# Side-chain chemistry at an antibody interface with a bacterial DUF3892 domain-containing protein

This site on a bacterial DUF3892 domain-containing protein confronts a binder with acidic, basic and hydrophobic side chains lying close together. Covering such a surface strips water from charged groups, a cost that new interactions have to repay. The binder considered here is an antibody Fv. All complexes are computer models, and the outcomes drawn from them are predictions, not measurements.

Target sequence: MAKATKIKLKDGCTSPKSTLEISEIYLEGVNKEGFYTKAAVHDFVKDENVVTVNIGPSYPKLIAVVSPKGEKYVRSEPNDTKDDNLLKLPRV

Starting Fv: VH: QITLKESGPTLVKPTQTLTLTCTFSGFPPTYRKMNASWIRQPPGKALEWLASITSNDDKYNNPSLKSRLTVTKDTSKNQVVLTMTNMDPVDTATYYCARKRYILPLVLTLDVWGQGTLVTVSS VL: DIQMTQSPSSLSTSVGDRVTITCRASQGIGNKLAWYQQKPGKAPKLLIYAADSLHSGVASRFSGSGSGTDFTFTISSLQPEDVATYFCQQSYDYPWTFGQGTKLEIK

Computed backbone of the complex, before any changes:
């Protein structure tokens, strides 16, 4: 089962307010573990491949989203918190 | 397990239009998308990709056959349909449908194939 | 169009032998190469994706390597049930193209 375990932010971003500020996501539980661009992860999740965010207790699934400007990205499924769990992952 | 099955005529006369249907079955609860490709194989020859369609209705046709091919889908019947006009004896082949899927980010593959149907074009 | 050229076109060898098949792309395709097995009268079956990744349920004697333009498919110890034709396929760009195939037989 694929899971997101780390993120990289866009150059110059130190305090992200949205998962749009993520540039890459590290995937574990796939045959080729490593960092993938958010657009690649978007297309993977859009194709209904399940990726969980490694933040308990909810371990939410990623959802593929397109911004108003057409930028492909991902976010966590909604949960009890206001912050997206994907942004809580360790940064590199 | 998702399975695919081709159906349609096995004999077509030259100049006629071929219509083949690919029926998807066995969808798991978490996967409902129909992304498909059509591939043909003349007897004893190499596989040739014909066309693809995504669940978002993006369509790709082999340029060598572009004007002859139409691919559509009917999600209510779990079907993808290939139409190929102006058939010729050289189009005699086994026609396959296959599921197109991202098996890794950025990696598309044809991971599930139908059994194929032989279409003979003869007068 | 990206041409995929396999070598050899046919191969006859013994059970237990190591089999090597090569595939060359006419331009760089990164790792976007798959290997398929096709037994007579049957549809192709996916064995290897992303040049070197074993598809689920495929025996570990099958392997792949390479990137860019030169790719290798290996059967470490040939079994009787491996008699088939093997094809490479690129998914880098449309039209997707297949190698002409390598027919594998047992002596």
């Amino acid at each position: 089962m694929a899971k997101a375990t780390k993120i990289k932010l866009k150059d110059g971003c130190t305090s992200p307010k949205s998962t749009l500020e993520i540039s890459e996501i590290y995937l574990e539980g796939v045959n080729k573990e490593g960092f993938y661009t958010k657009a690649a992860v978007h297309d993977f999740v859009k194709d209904e491949n399940v990726v969980t965010v490694n933040i308990g207790p909810s371990y939410p699934k990623l959802i593929a989203v397109v911004s108003p400007k057409g930028e492909k990205y991902v976010r966590s499924e909604p949960n009890d918190t206001k912050d997206d769990n994907l942004l809580k992952l360790p940064r590199v | 397990q998702i399975t695919l099955k081709e159906s349609g005529p096995t004999l077509v006369k030259p100049t006629q239009t071929l219509t083949l249907t690919c029926t998807f079955s066995g969808f798991p609860p978490t996967y409902r998308k129909m992304n498909a490709s059509w591939i043909r194989q003349p007897p004893g020859k190499a596989l040739e990709w014909l066309a693809s369609i995504t669940s978002n209705d993006d369509k790709y046709n082999n340029p060598s056959l572009k004007s002859r091919l139409t691919v559509t889908k009917d999600t209510s019947k779990n079907q993808v349909v290939l139409t190929m006009t102006n058939m010729d004896p050289v189009d005699t082949a086994t026609y396959y449908c296959a599921r197109k899927r991202y098996i890794l980010p950025l990696v598309l593959t044809l991971d599930v194939w139908g059994q194929g149907t032989l279409v003979t074009v003869s007068s | 169009d990206i041409q995929m050229t396999q070598s050899p076109s046919s191969l006859s060898t013994s059970v237990g032998d190591r089999v090597t098949i090569t595939c060359r792309a006419s331009q760089g395709i990164g790792n976007k190469l798959a290997w398929y097995q096709q037994k007579p009268g049957k549809a192709p079956k996916l064995l290897i994706y992303a040049a070197d990744s074993l598809h689920s349920g495929v025996a570990s004697r099958f392997s792949g390597s390479g990137s860019g333009t030169d790719f290798t498919f290996t059967i470490s110890s040939l079994q009787p049930e491996d008699v088939a034709t093997y094809f490479c396929q690129q998914s880098y760009d449309y039209p997707w193209t297949f190698g002409q195939g390598t027919k594998l037989e047992i002596k």

Binder residues carry H: for the heavy chain or L: for the light chain, and target residues have no prefix. Numbering is sequential along each chain. Every variant is made from, and compared with, the baseline, which is the best design so far.

At the start, CDR-H3 lies across target V30, K32, Y36 and the helix bearing A40, D43, F44 and D47, and also reaches N49. CDR-H1 meets the stretch from K46 to E48, while the light chain contacts loop residues N31 and K32.

## CDR-H3 and the neighbouring CDR-L2

H:Y102T is predicted to destabilize the complex greatly. The tyrosine rests against D43, F44 and D47 and makes backbone hydrogen bonds with D47 and N49. The variant cannot be placed reliably on the target, perhaps because threonine is too small to cover the helix as the ring does.

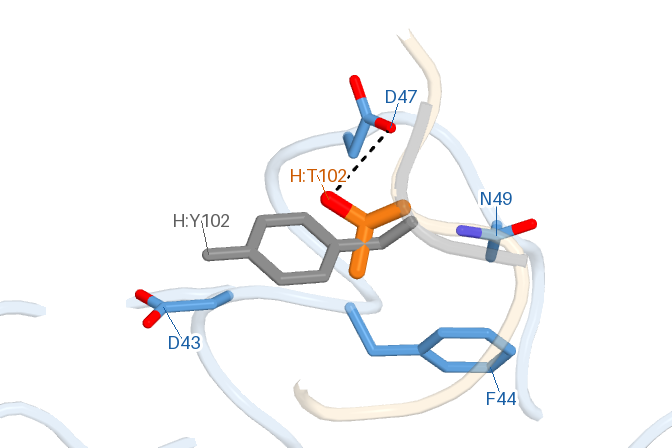
H:Y102T is shown with the old side chain in gray, the new one in orange, and target D43, F44, D47 and N49 in blue. In every panel, a dashed line is a polar contact in that particular model; the text goes by what most predictions agree on, which may be fewer bonds.

H:R101S is far inferior by the score. Arginine forms a hydrogen bond with N49, whereas the serine variant has no dependable binding geometry. Serine can also donate hydrogen bonds, but probably lacks the reach.

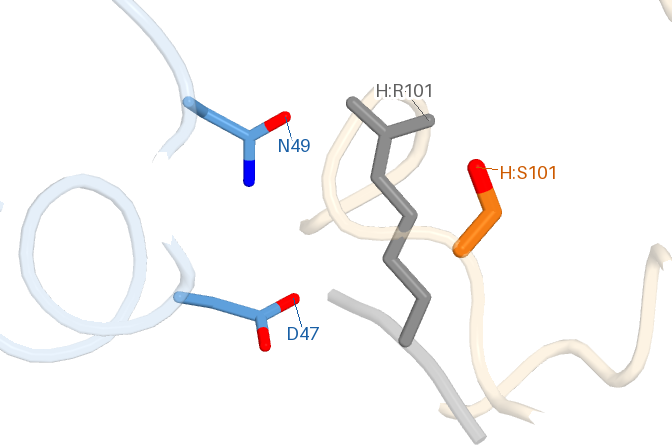
H:R101S is overlaid on the earlier design's pose, beside target D47 and N49.

L:L54S leaves the score essentially unchanged and is not kept. Leucine and serine both only graze N31, which suggests that this CDR-L2 side chain contributes little.

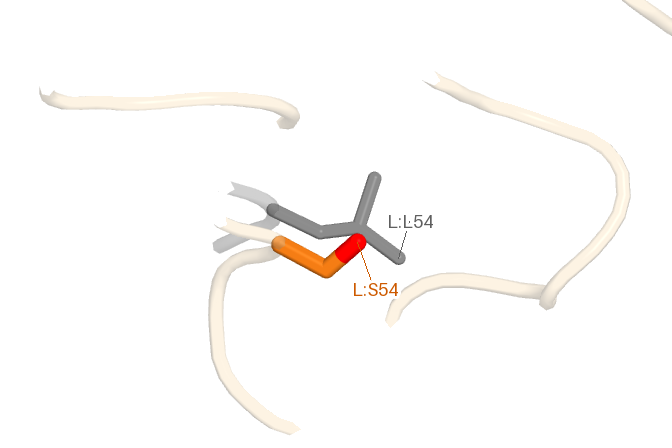
L:L54S is shown with no target residue near enough to draw.

H:I103L is superior by the score and becomes the baseline. Either isomer makes only marginal contact with F44, but nearby H:P105 gains packing against L27. Moving the side-chain branch away from the backbone may let CDR-H3 settle more closely on the target.

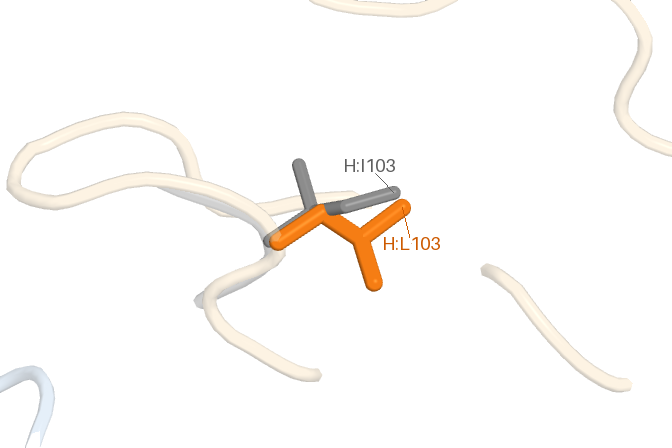
H:I103L appears without target residues, none being within drawing range.

## The heavy-chain loops around the target helix

H:N56D is predicted to stabilize the complex and is carried forward. The CDR-H2 asparagine hardly meets K46, whereas aspartate forms a salt bridge with it. The two side chains are nearly the same size, so the added negative charge is the likely cause.

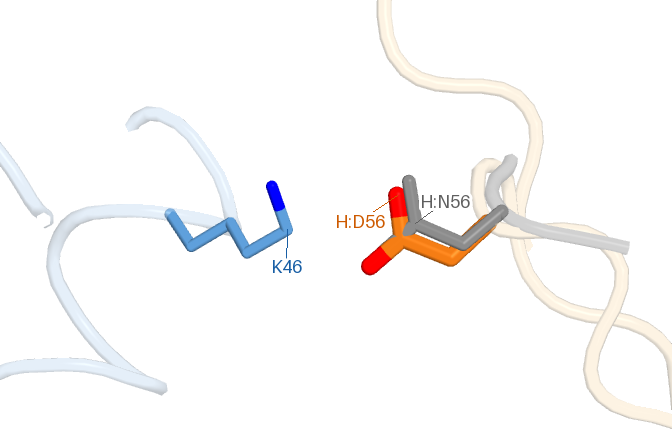
H:N56D is shown next to target K46.

H:P105W makes the Fv much less likely to bind, by the model. This CDR-H3 proline nestles among L27, Y36, A40 and F44, and no trustworthy arrangement emerges with tryptophan. The hydrophobic patch may have no room for an indole, and the loop may also miss proline's rigidity.

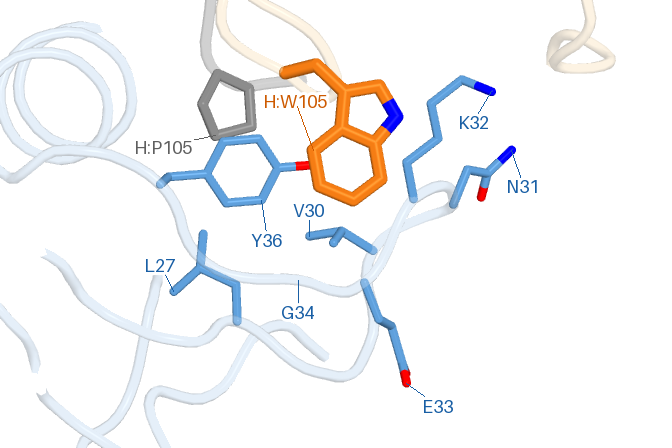
H:P105W is superimposed on the earlier design's pose, with target L27, V30 through G34, and Y36.

H:R32Y, in CDR-H1, is inferior by the score. In the baseline, the arginine residue makes a backbone hydrogen bond with E48, which dwindles to a faint contact with tyrosine. The ring may shift the loop away from the geometry that this bond needs.

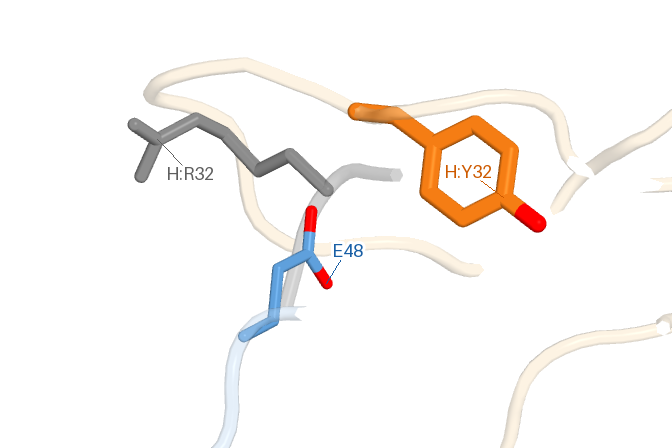
H:R32Y is drawn with target E48.

H:R101W is predicted to destabilize the complex severely. Tryptophan lies against D47, E48 and N49, but the hydrogen bond to N49 disappears, as does the backbone bond between H:R32 and E48. Aromatic packing seems a poor replacement for a charged donor on this acidic, polar surface.

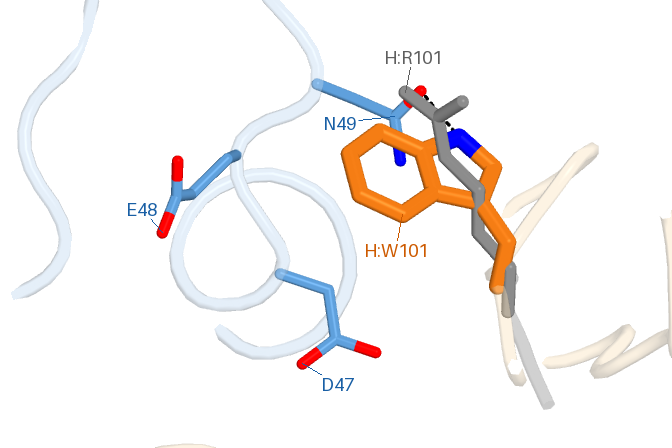
H:R101W is shown among target D47, E48 and N49.

With H:R101I, the model finds binding much less likely. Isoleucine gives up the hydrogen bond to N49 and only brushes D47. Its short hydrocarbon side chain presumably offers these polar groups little in exchange.

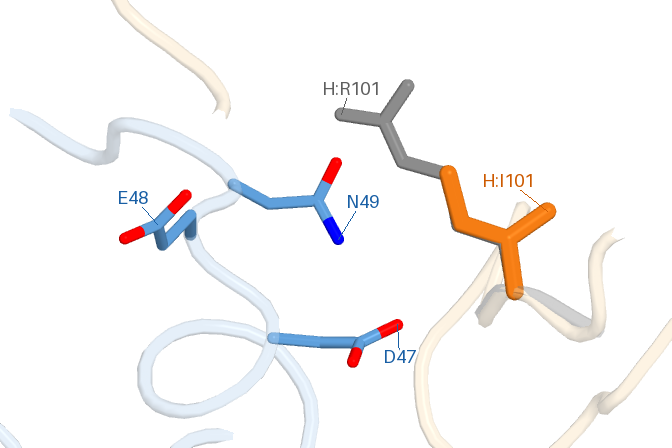
H:R101I appears with target D47, E48 and N49.

H:K33R is superior by the score and joins the baseline. Like lysine, the CDR-H1 arginine packs against E48 and makes a backbone hydrogen bond with it, but it adds packing and a salt bridge with D47. Since the charge is unchanged, the gain probably reflects arginine's longer reach and its flat guanidinium group, which pairs well with a carboxylate.

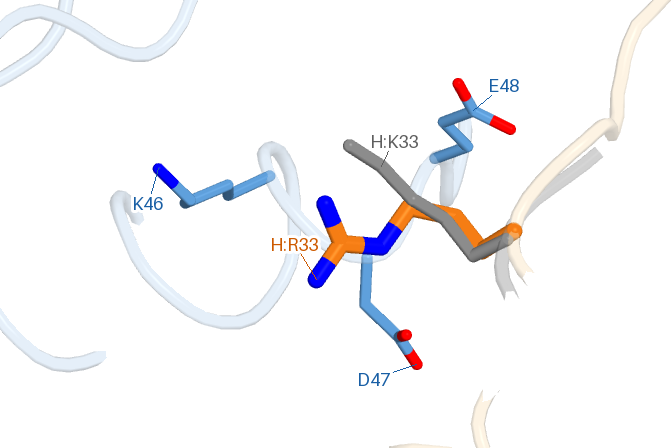
H:K33R is shown alongside target K46, D47 and E48.

H:Y31G is predicted to destabilize the complex. The CDR-H1 tyrosine leans on E48, which glycine scarcely reaches. Meanwhile H:R33 gains a hydrogen bond to the backbone of K46 but comes close to that lysine's positive charge. Lost packing and added repulsion plausibly outweigh the new bond.

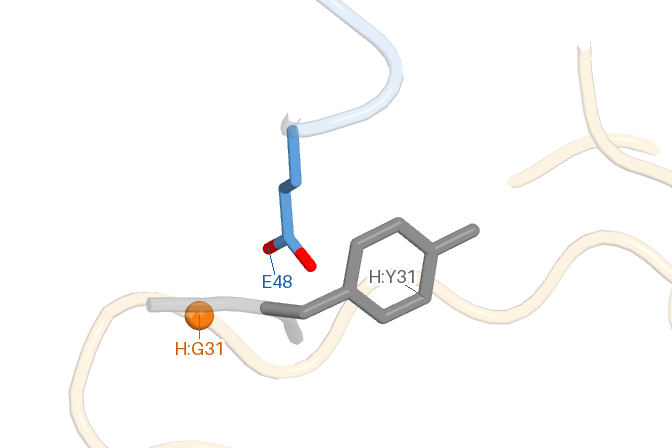
H:Y31G is shown near target E48, with the old binder laid onto the new pose.

## The light chain at the K32 loop

L:N31E makes binding more likely, by the model, and is adopted. The CDR-L1 asparagine has little contact with target K32, whereas glutamate forms a salt bridge with it, and L:A50 gains a backbone hydrogen bond to the same residue. The longer, acidic side chain may help hold this lysine against the light chain.

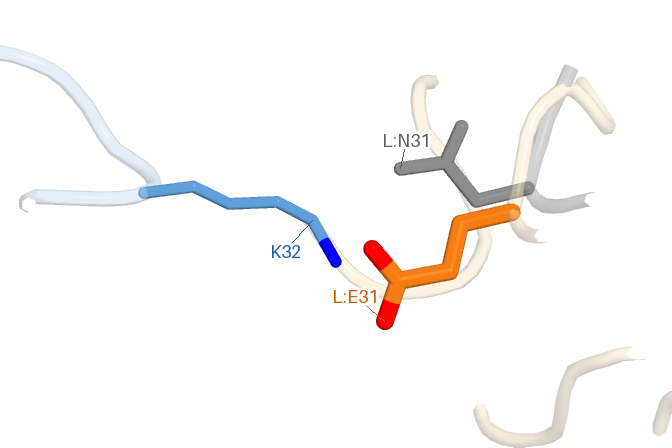
L:N31E is drawn beside target K32.

L:A50K is far inferior by the score. The CDR-L2 alanine sits against K32 in addition to making its backbone bond, and the variant yields no reliable model of the complex. A long cationic side chain here would be expected both to crowd and to repel the target lysine.

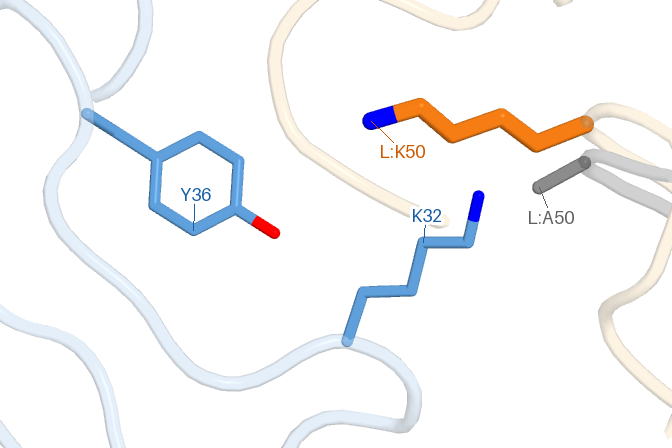
L:A50K is shown with target K32 and Y36.

## CDR-H3 at D47 and N49

H:Y102H is predicted to destabilize the complex greatly. Histidine retains the backbone bonds and the packing with D43 and F44, but trades packing against D47 for a hydrogen bond, and L:Y49 loses its packing with N31. These modest changes do not fully explain so large an effect, although the threonine and histidine results together suggest a need for the larger ring.

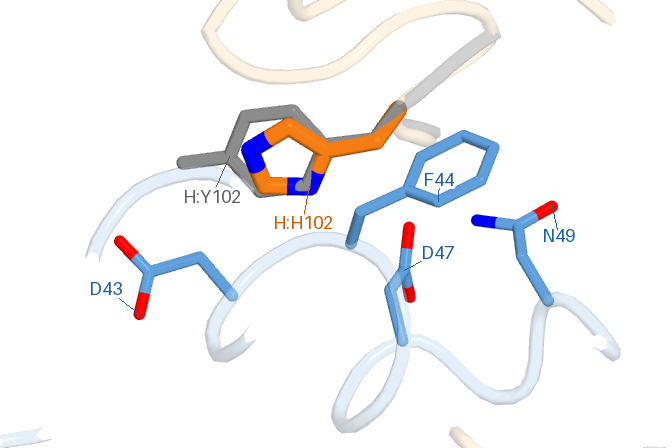
H:Y102H appears with target D43, F44, D47 and N49.

H:R101T leaves the Fv far less likely to bind, by the model. Threonine hydrogen-bonds to D47 instead of N49, while H:R33 loses its backbone bond with E48 and L:Y49 its packing with N31. Serine, tryptophan, isoleucine and threonine all fare badly here, which points to arginine's combination of length, positive charge and hydrogen bonding.

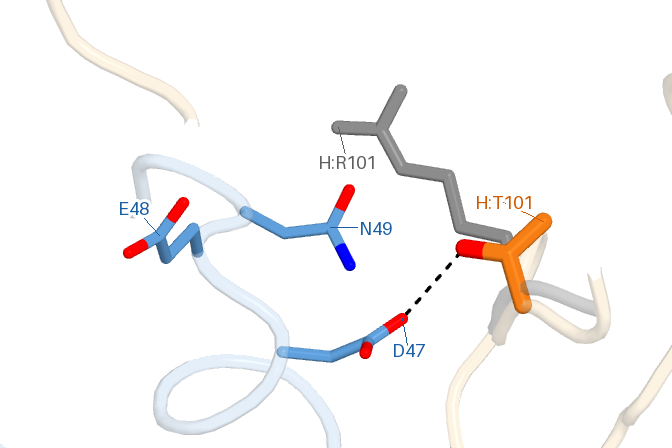
H:R101T is shown beside target D47, E48 and N49.

## The interface around N31, K46 and A40

L:S53L is predicted neither to stabilize nor to destabilize the complex appreciably, so the baseline keeps serine. Leucine extends this CDR-L2 position's packing from N31 to K32 as well, but packing is lost between H:P105 and L27 and between L:Y49 and N31. The gains and losses may cancel.

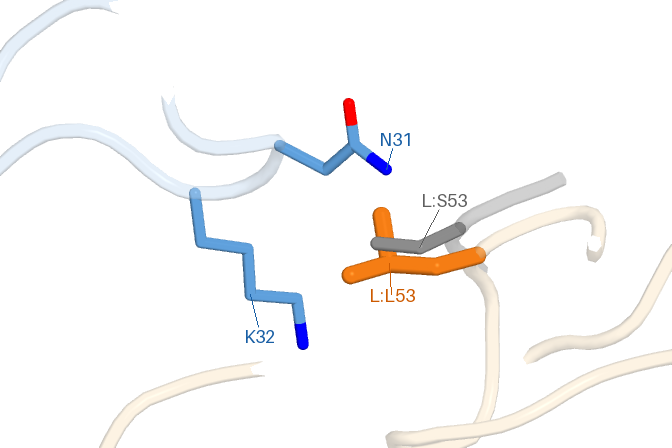
L:S53L is drawn with target N31 and K32.

H:D56S is inferior by the score. The salt bridge with K46 gives way to a glancing contact, and H:R33 loses its backbone bond with E48. Both neutral residues seen here, asparagine and serine, rank below aspartate, supporting a role for the charge.

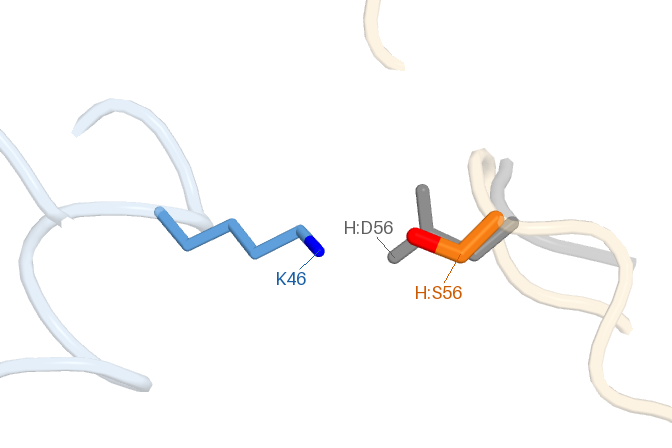
H:D56S is shown near target K46.

H:L106G is predicted to stabilize the complex and is retained. The CDR-H3 leucine packs against A40, which glycine hardly contacts, so the contacts do not explain the gain. Glycine might relieve crowding or allow an easier turn after H:P105.

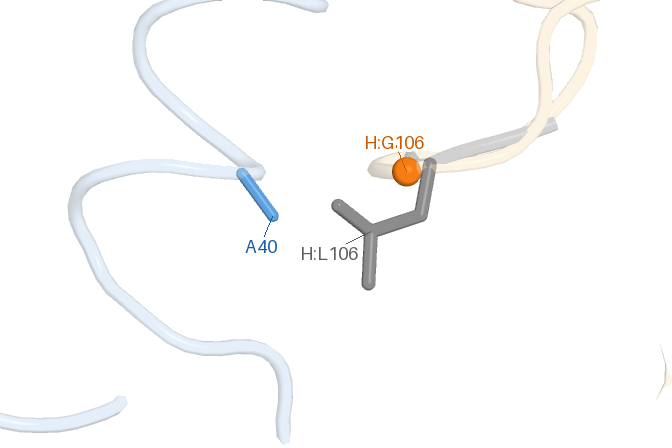
H:L106G appears beside target A40.

## The whole interface

The best design is H:K33R+H:N56D+H:I103L+H:L106G+L:N31E. It is far superior to the starting Fv by the score, and its interface is modelled with confidence.

Final Fv: VH: QITLKESGPTLVKPTQTLTLTCTFSGFPPTYRRMNASWIRQPPGKALEWLASITSDDDKYNNPSLKSRLTVTKDTSKNQVVLTMTNMDPVDTATYYCARKRYLLPGVLTLDVWGQGTLVTVSS VL: DIQMTQSPSSLSTSVGDRVTITCRASQGIGEKLAWYQQKPGKAPKLLIYAADSLHSGVASRFSGSGSGTDFTFTISSLQPEDVATYFCQQSYDYPWTFGQGTKLEIK

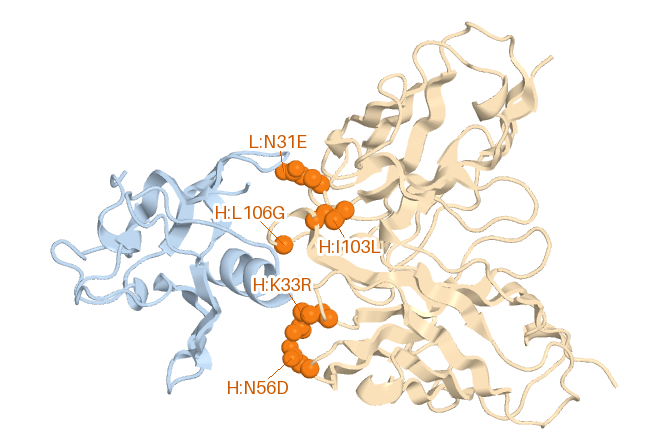
The whole final complex shows the target in pale blue and the binder in pale orange, with side chains that differ from the start as orange spheres.

The predictions favor an interface anchored by CDR-H3, with arginine at H:101 reaching N49, tyrosine at H:102 covering D43, F44 and D47, and proline at H:105 in the hydrophobic patch. Leucine at H:103 and glycine at H:106 are preferred despite little direct contact, possibly for the loop shape they allow.

Around this core, the models favor complementary charges: arginine at H:33 for D47, aspartate at H:56 for K46, and glutamate at L:31, which joins L:D52 at K32. They also favor keeping H:Y31 and H:R32 beside E48 and a small residue at L:50, while the substitutions tried at L:53 and L:54 make little difference. The changes predicted to cost most, and so to be avoided, are replacing H:R101, shrinking H:Y102, putting a bulky ring at H:105 and placing a lysine at L:50, next to the target's own K32.